# Side-chain changes in a minibinder against a PqqD family protein

The target, a PqqD family protein from Burkholderiales: MTASDAHVAGESSRATIRLASSIHLREEPDGGALVVDDRTLTAARINRSAHVLFQALGRPCTLGDLVGIFADTVKCPVGEAFTPVAKLVEEAARLGWLEVQDGMSDNGISGAAGL

The starting binder, 64 residues long: QFFFLPYFNIYVFRRKNLGIGKKKFKKIIKKYEKESKKKYKKGKKKNDSDGRWDFIEFIGKFLQ

Predicted complex (target, then binder):
Amino acid sequence: MTASDAHVAGESSRATIRLASSIHLREEPDGGALVVDDRTLTAARINRSAHVLFQALGRPCTLGDLVGIFADTVKCPVGEAFTPVAKLVEEAARLGWLEVQDGMSDNGISGAAGL
Amino acid sequence: QFFFLPYFNIYVFRRKNLGIGKKKFKKIIKKYEKESKKKYKKGKKKNDSDGRWDFIEFIGKFLQ
């Protein structure tokens, strides 16, 4: 990890990323979707590959999770999936579509006596 | 405005960039969804049709 890798908050290996609550996905018949942002009144048309990633972001995911999903979706090596996914996360975060939580998010589980 | 990532073909339409109100924005999106659903059901499917171009064309028509 170099200092340059930290300029996008969603790129740390521990951070979890999910769609912001203002974002609604609306499925299109061809497998793509509309991304509708009620906060900024923005709509975007996305293809099937982006739709798969944004659906996964309905729950918290790390950047590594998204890279793996993309590599499986387009059938490319994981090493080649990193850059396009990192750029998507960077731009989606810049658009305000993503919420990023540090790796310290509350699991809701007592580590002491949970039983 | 257009925002392109090579692998994702994303086109972004922002209300404020086009100077339209909230009500008109929602009307455009709702109407696009209805028209897109109708065309897909009735029209001949083109295998590599890019829904981005249909969306861009519809937005442009509605803003005239």
């Amino acid at each position: 990890m170099t200092a340059s890798d930290a300029h996008v908050a969603g790129e740390s290996s521990r951070a979890t990323i999910r769609l912001a609550s203002s974002i609604h996905l609306r499925e299109e018949p061809d497998g793509g979707a509309l991304v509708v942002d009620d906060r900024t009144l923005t709509a975007a048309r996305i293809n099937r590959s982006a739709h798969v990633l944004f659906q996964a972001l309905g729950r918290p995911c790390t950047l590594g999770d998204l890279v793996g999903i993309f590599a499986d979706t387009v059938k490319c090596p994981v090493g080649e999936a990193f850059t396009p996914v990192a750029k998507l996360v960077e731009e989606a975060a810049r658009l305000g579509w993503l919420e990023v939580q540090d790796g310290m998010s509350d699991n809701g589980i007592s580590g002491a006596a949970g039983l | 405005q257009f925002f392109f990532l090579p692998y994702f073909n994303i086109y972004v339409f922002r209300r404020k960039n086009l100077g339209i109100g909230k009500k008109k924005f929602k009307k455009i999106i709702k109407k696009y969804e209805k028209e897109s659903k109708k065309k897909y059901k009735k029209g001949k499917k083109k295998n590599d049709s890019d829904g981005r171009w249909d969306f861009i064309e519809f937005i442009g028509k509605f803003l005239q």

The site centred on a target strand, L41 to I46, which paired with the binder's second strand. On one side, binder F8 lay among target helix residues including L53, F70 and L88. On the other, the binder's helices covered target L34 and reached a charged patch around target E28 and R45. All structures and binding changes here were computed, and none was measured. Residues belong to the binder unless marked as the target's.

## 1. R15F and R52E

Scoring R15F with R52E suggested far better binding, and this mutant became the running best. In the loop after strand 2, F15 kept the arginine's packing and backbone hydrogen bond with target L41. In helix 2, R52 had only grazed target R45, whereas E52 lay against target R45 and N47 and hydrogen-bonded to the latter's backbone. Removing a positive charge beside an arginine may have helped, but neither change was made alone.

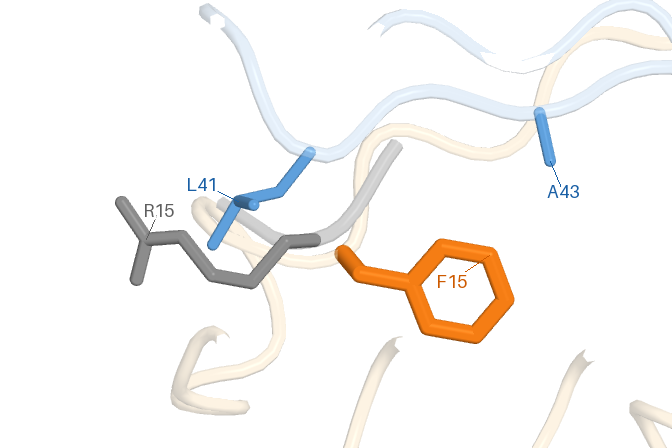
R15F beside target L41 and A43, with the old side chain gray, the new one orange and target residues blue. Throughout, dashed lines are the polar contacts of just the one model drawn; a bond that most other predictions lack is treated as absent in the text.

## 2. E52M

Introduced into this binder, E52M was a predicted improvement and was kept. Methionine gave up the hydrogen bond to target N47 and settled against target R45 and I46, while N9 gained backbone pairing with target N47. Position 52 evidently did not need a negative charge, and a flexible nonpolar chain may suit this strand surface better.

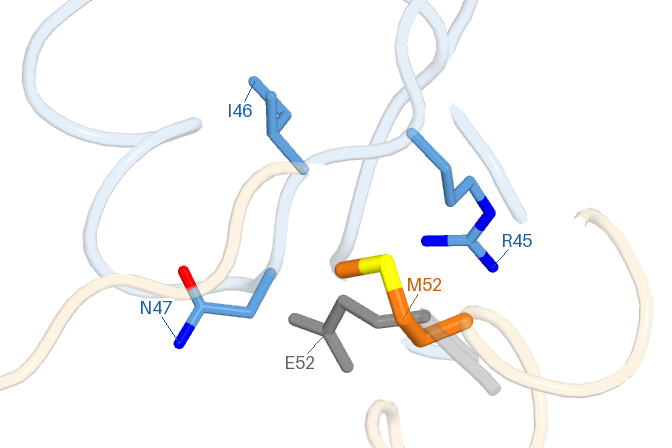
E52M with target R45, I46 and N47.

## 3. R14N and G51Y

The binder bearing R14N and G51Y was predicted to engage the target about as tightly as the running best, and was set aside. On strand 2, N14 lost the arginine's packing against target T42. In helix 2, Y51 spread over target E28, P29, D30 and R45, where glycine had made little contact. A gain and a loss may have cancelled, or neither mattered much.

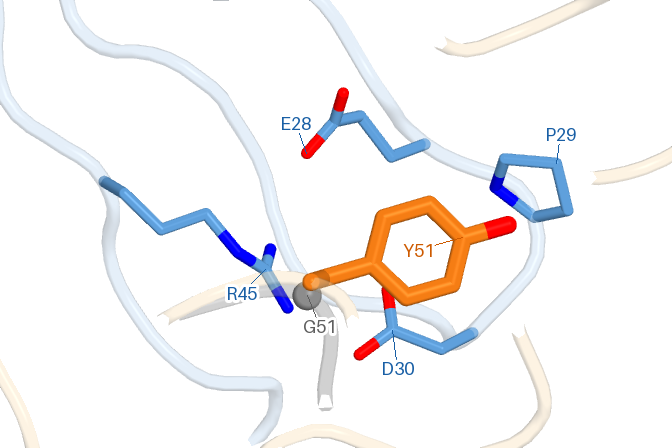
G51Y with target E28, P29, D30 and R45.

## 4. Y40F

Modelling Y40F suggested essentially unchanged binding, so tyrosine stayed. Either ring at this helix 1 position rested on target P29 and D30, implying that the hydroxyl added little in this background.

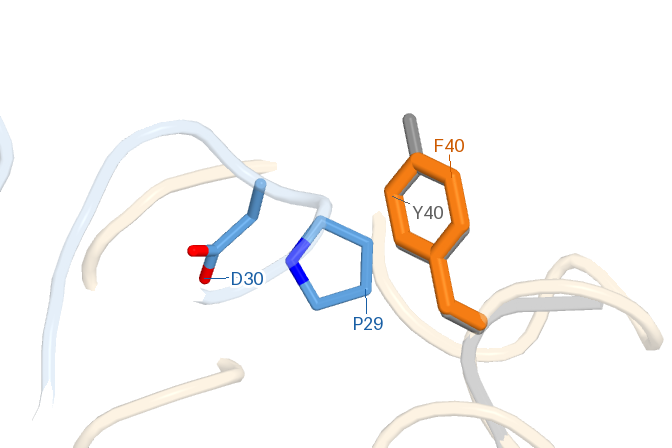
Y40F beside target P29 and D30.

## 5. K26N

K26N was computed to be a neutral change and was not adopted. Asparagine lost the salt bridge that lysine had made from helix 1 to target D38. That pair was probably worth little, as is common when water competes for both charges.

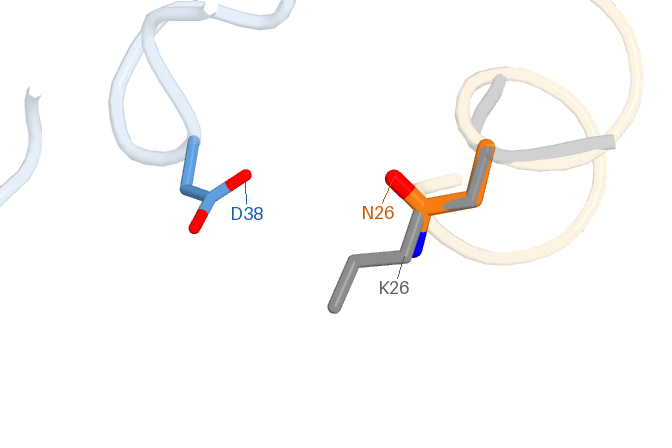
K26N beside target D38.

## 6. Y11L and D48S

With Y11L and D48S, the binder was expected to hold the target less tightly than the running best, and both were dropped. On strand 2, L11 preserved the backbone hydrogen bond to target R45. In helix 2, D48 had touched target N47 and hydrogen-bonded to the backbone of target R48, and serine did neither. That loss is a plausible cause, although Y11L may have contributed.

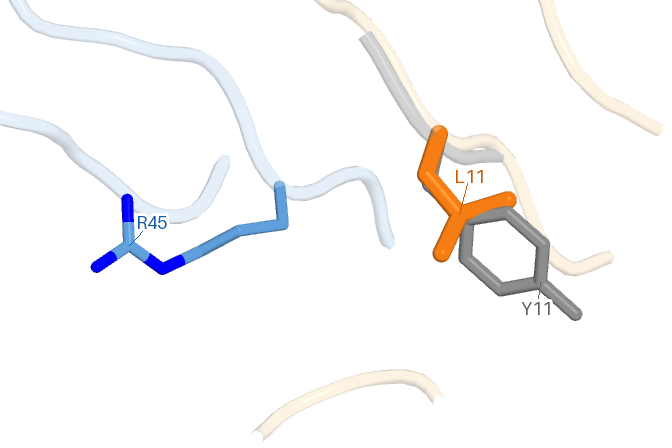
Y11L beside target R45.

## 7. D48Y and F55L

Scoring D48Y with F55L pointed to poorer binding, and neither was kept. Y48 lost the aspartate's hydrogen bond and only skimmed the target. Further along helix 2, F55 had covered target L34, A43 and R45, while the smaller leucine met target A44 and R45. Either change could have loosened this helix's hold.

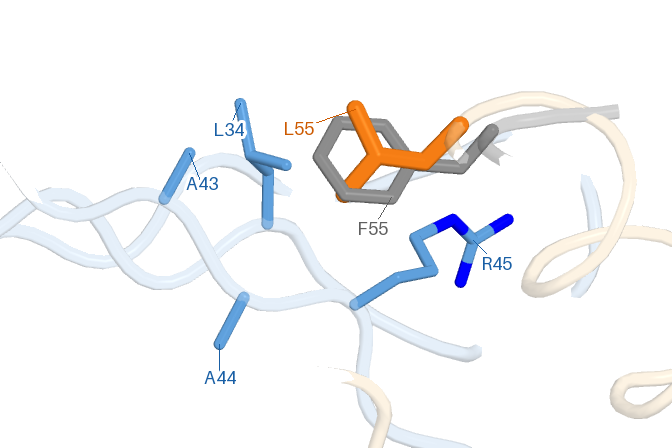
F55L with target L34, A43, A44 and R45.

## 8. Y11L and F13P

Together, Y11L and F13P were a large predicted setback and were discarded. Y11 and F13 had paired through their backbones with target R45 and A43, but the mutant could not be placed reliably, so its contacts are unknown. Proline lacks an amide hydrogen and fits strands poorly, which makes F13P the likelier culprit without proving it.

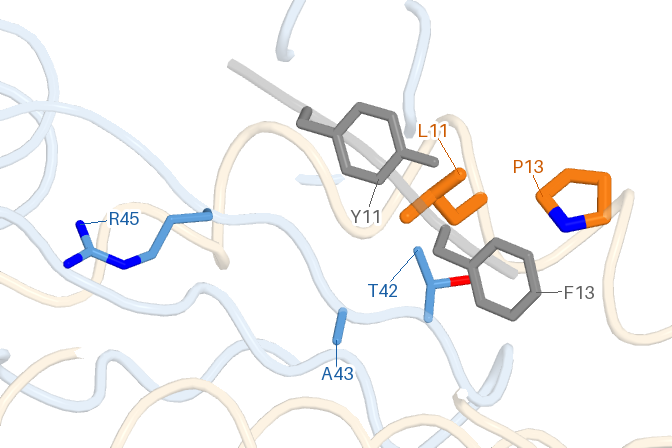
Y11L and F13P laid onto the earlier design's pose, with target T42, A43 and R45.

## 9. K45I

The binder bearing K45I was predicted to engage the target more tightly than the running best, and replaced it. In the loop between the helices, K45 had formed a salt bridge with target E28 but also sat close to target R45. Isoleucine merely brushed target D30, while Y40 gained hydrogen bonds to target D30 and R45. The benefit probably came from relieving repulsion and letting neighbours settle, since isoleucine itself touched so little.

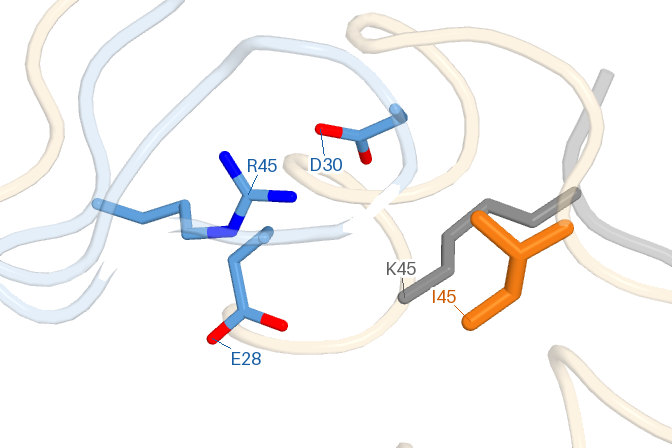
K45I with target E28, D30 and R45.

## 10. F15Y

The calculation for F15Y suggested far poorer binding, so phenylalanine stayed. Both residues made the same backbone hydrogen bond to target L41, and the contacts do not explain why one hydroxyl cost so much.

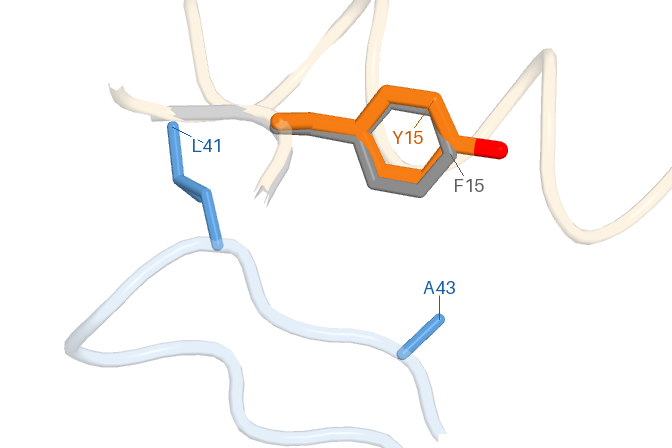
F15Y beside target L41 and A43.

## 11. Y40R and G51S

Introduced together, Y40R and G51S were a setback for modelled binding and were not retained. R40 traded the tyrosine's hydrogen bonds for a salt bridge with target E28 and brought positive charge near target R45. S51 hydrogen-bonded to target D30 and R45. The arginine recreated the charge arrangement seen with K45, which may explain the loss, though the serine's share is unknown.

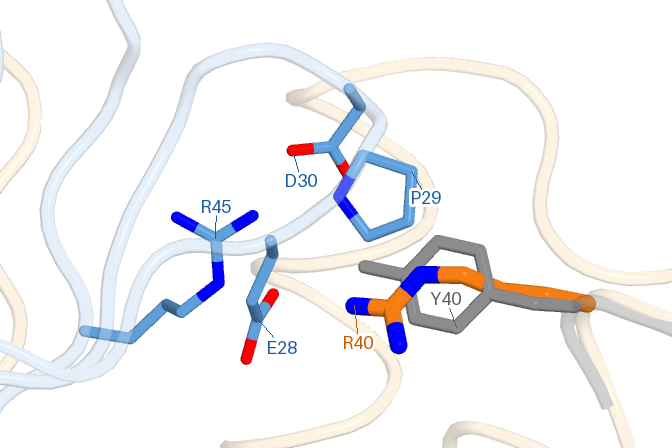
Y40R with target E28, P29, D30 and R45.

## 12. Y7I and Y11I

The mutant carrying Y7I and Y11I was predicted to bind less tightly than the running best and was dropped. In the loop before strand 2, I7 kept a backbone hydrogen bond to target N47 but lost the one to target S49, along with the ring's contact with target F70 and P84. I11 still paired with target R45. The visible damage was mainly at position 7, but the changes were not separated.

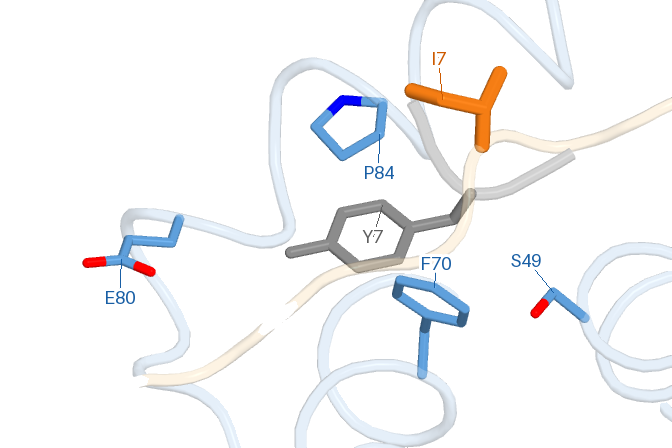
Y7I with target S49, F70, E80 and P84.

## 13. G21Q and F55P

Scoring G21Q with F55P suggested much poorer binding, and both were rejected. Loop residue G21 had hardly reached target L41, and glutamine found no lasting contact. P55 lost all of the phenylalanine's packing against target L34, A43, A44 and R45. Removing that ring while putting proline into a helix seems the likelier cause.

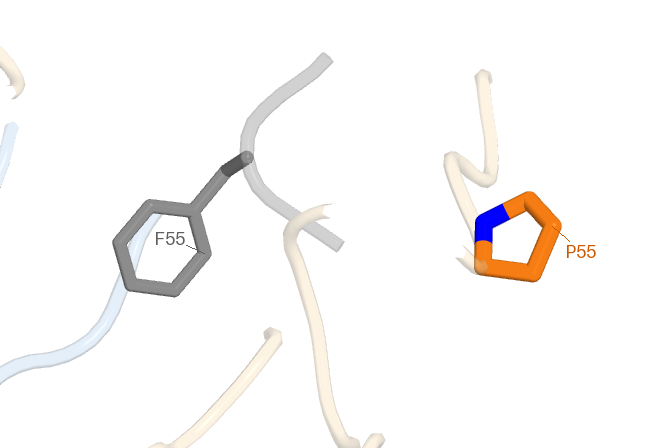
F55P, with the old binder laid onto the new pose and no target residue close enough to draw.

## 14. D48L

On its own, D48L was a predicted setback, and aspartate stayed. Leucine still lay against target D30 and N47 but could not hydrogen-bond to the backbone of target R48. The serine and tyrosine mutants had lost the same bond, supporting the inference that this position needs a well-placed acceptor. Aspartate often plays that role at the start of a helix, which is where target R48 sits.

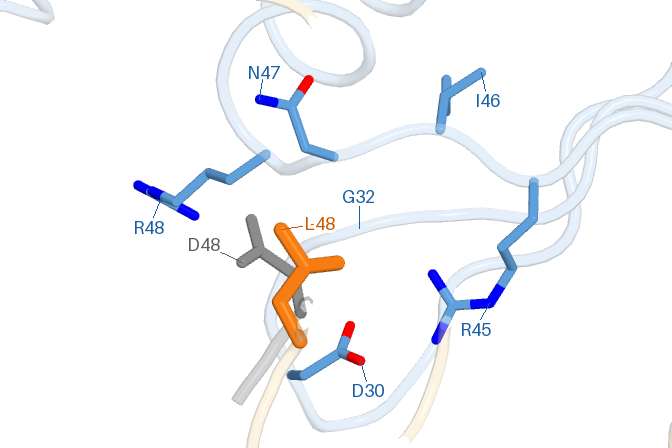
D48L with target D30, G32, R45, I46, N47 and R48.

## 15. G51E

The binder bearing G51E was expected to engage the target far less tightly than the running best, so glycine was retained. Where glycine had scarcely touched, glutamate made a salt bridge with target R45 but also approached target E28 and D30. Since bulky tyrosine had been tolerated here, albeit alongside R14N in an earlier background, repulsion is a better explanation than size.

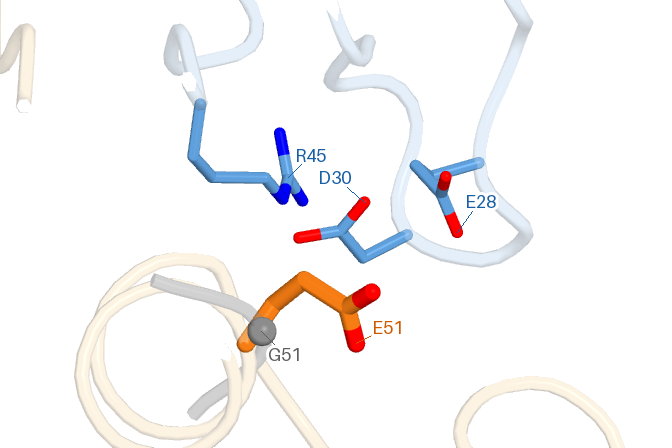
G51E with target E28, D30 and R45.

## 16. F3I

Modelling F3I indicated about the same binding, and it was not taken forward. Both side chains reached from strand 1 to target E91 and L95, so nonpolar bulk seemed sufficient without a ring.

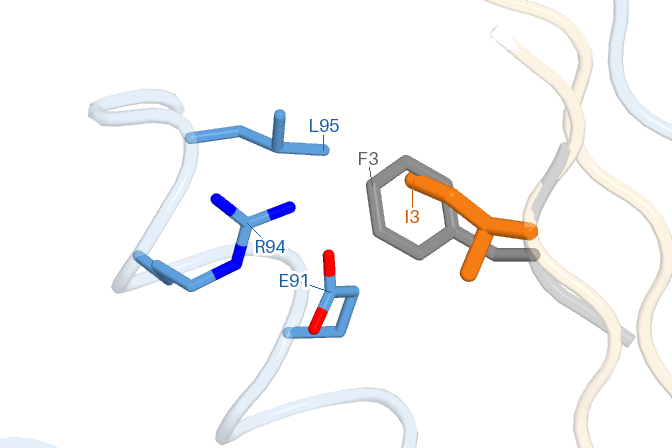
F3I with target E91, R94 and L95.

## 17. K26M

K26M was neutral for predicted binding, and lysine stayed. By now K26 only grazed target D38, and methionine made similarly faint contact with target R26 and V36. As with K26N, the position appeared to contribute little.

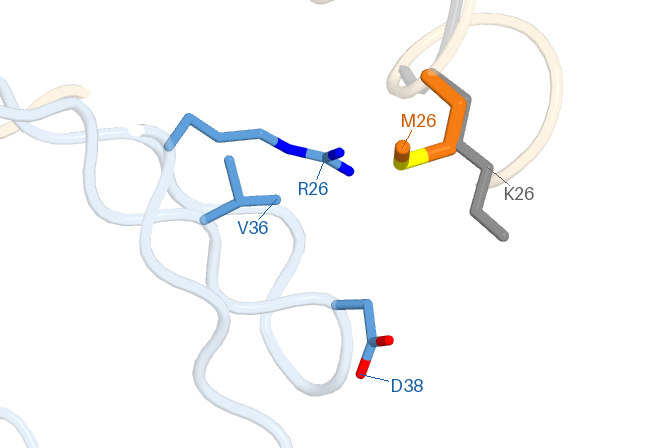
K26M with target R26, V36 and D38.

## What this target wants from a binder

The best design carried R15F, R52M (by way of glutamate) and K45I. It had a confidently modelled interface and was predicted to bind far better than the start.

Its sequence: QFFFLPYFNIYVFRFKNLGIGKKKFKKIIKKYEKESKKKYKKGKIKNDSDGMWDFIEFIGKFLQ

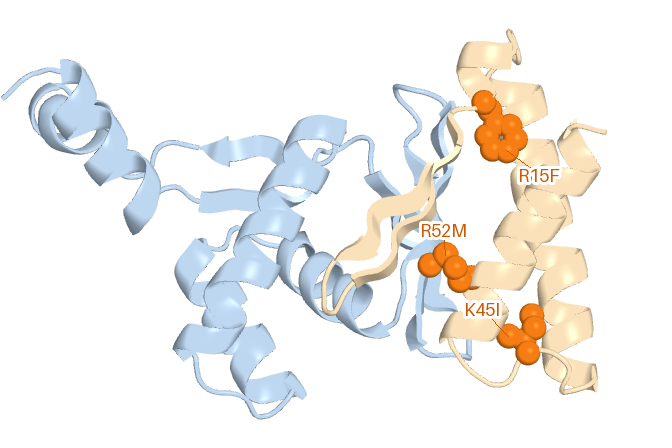
The final complex, with the target pale blue, the binder pale orange and side chains that differ from the start as orange spheres.

The predictions favor a binder strand whose backbone pairs along target L41 to N47, flanked by hydrophobic side chains. Y7 and F8 met the target's helices, I10 and V12 lay against target W97, and F55 covered target L34 and A43 to R45. Of these, only Y7 and F55 were varied, always alongside another change, and all those mutants fared worse. So did all the double mutants replacing Y11. Position 15 strongly preferred phenylalanine to tyrosine.

Around target E28, D30 and R45, the predictions favor uncharged residues: an aromatic ring at 40, isoleucine at 45, glycine at 51 and methionine at 52. Nearby, D48 was worth keeping, apparently for its hydrogen bond to the target backbone. Positions 3 and 26 tolerated the changes tried.

They argue against proline in the pairing strand or helix 2, and against charges at 40, 45 or 51, where a salt bridge to one target residue came with a like charge next door.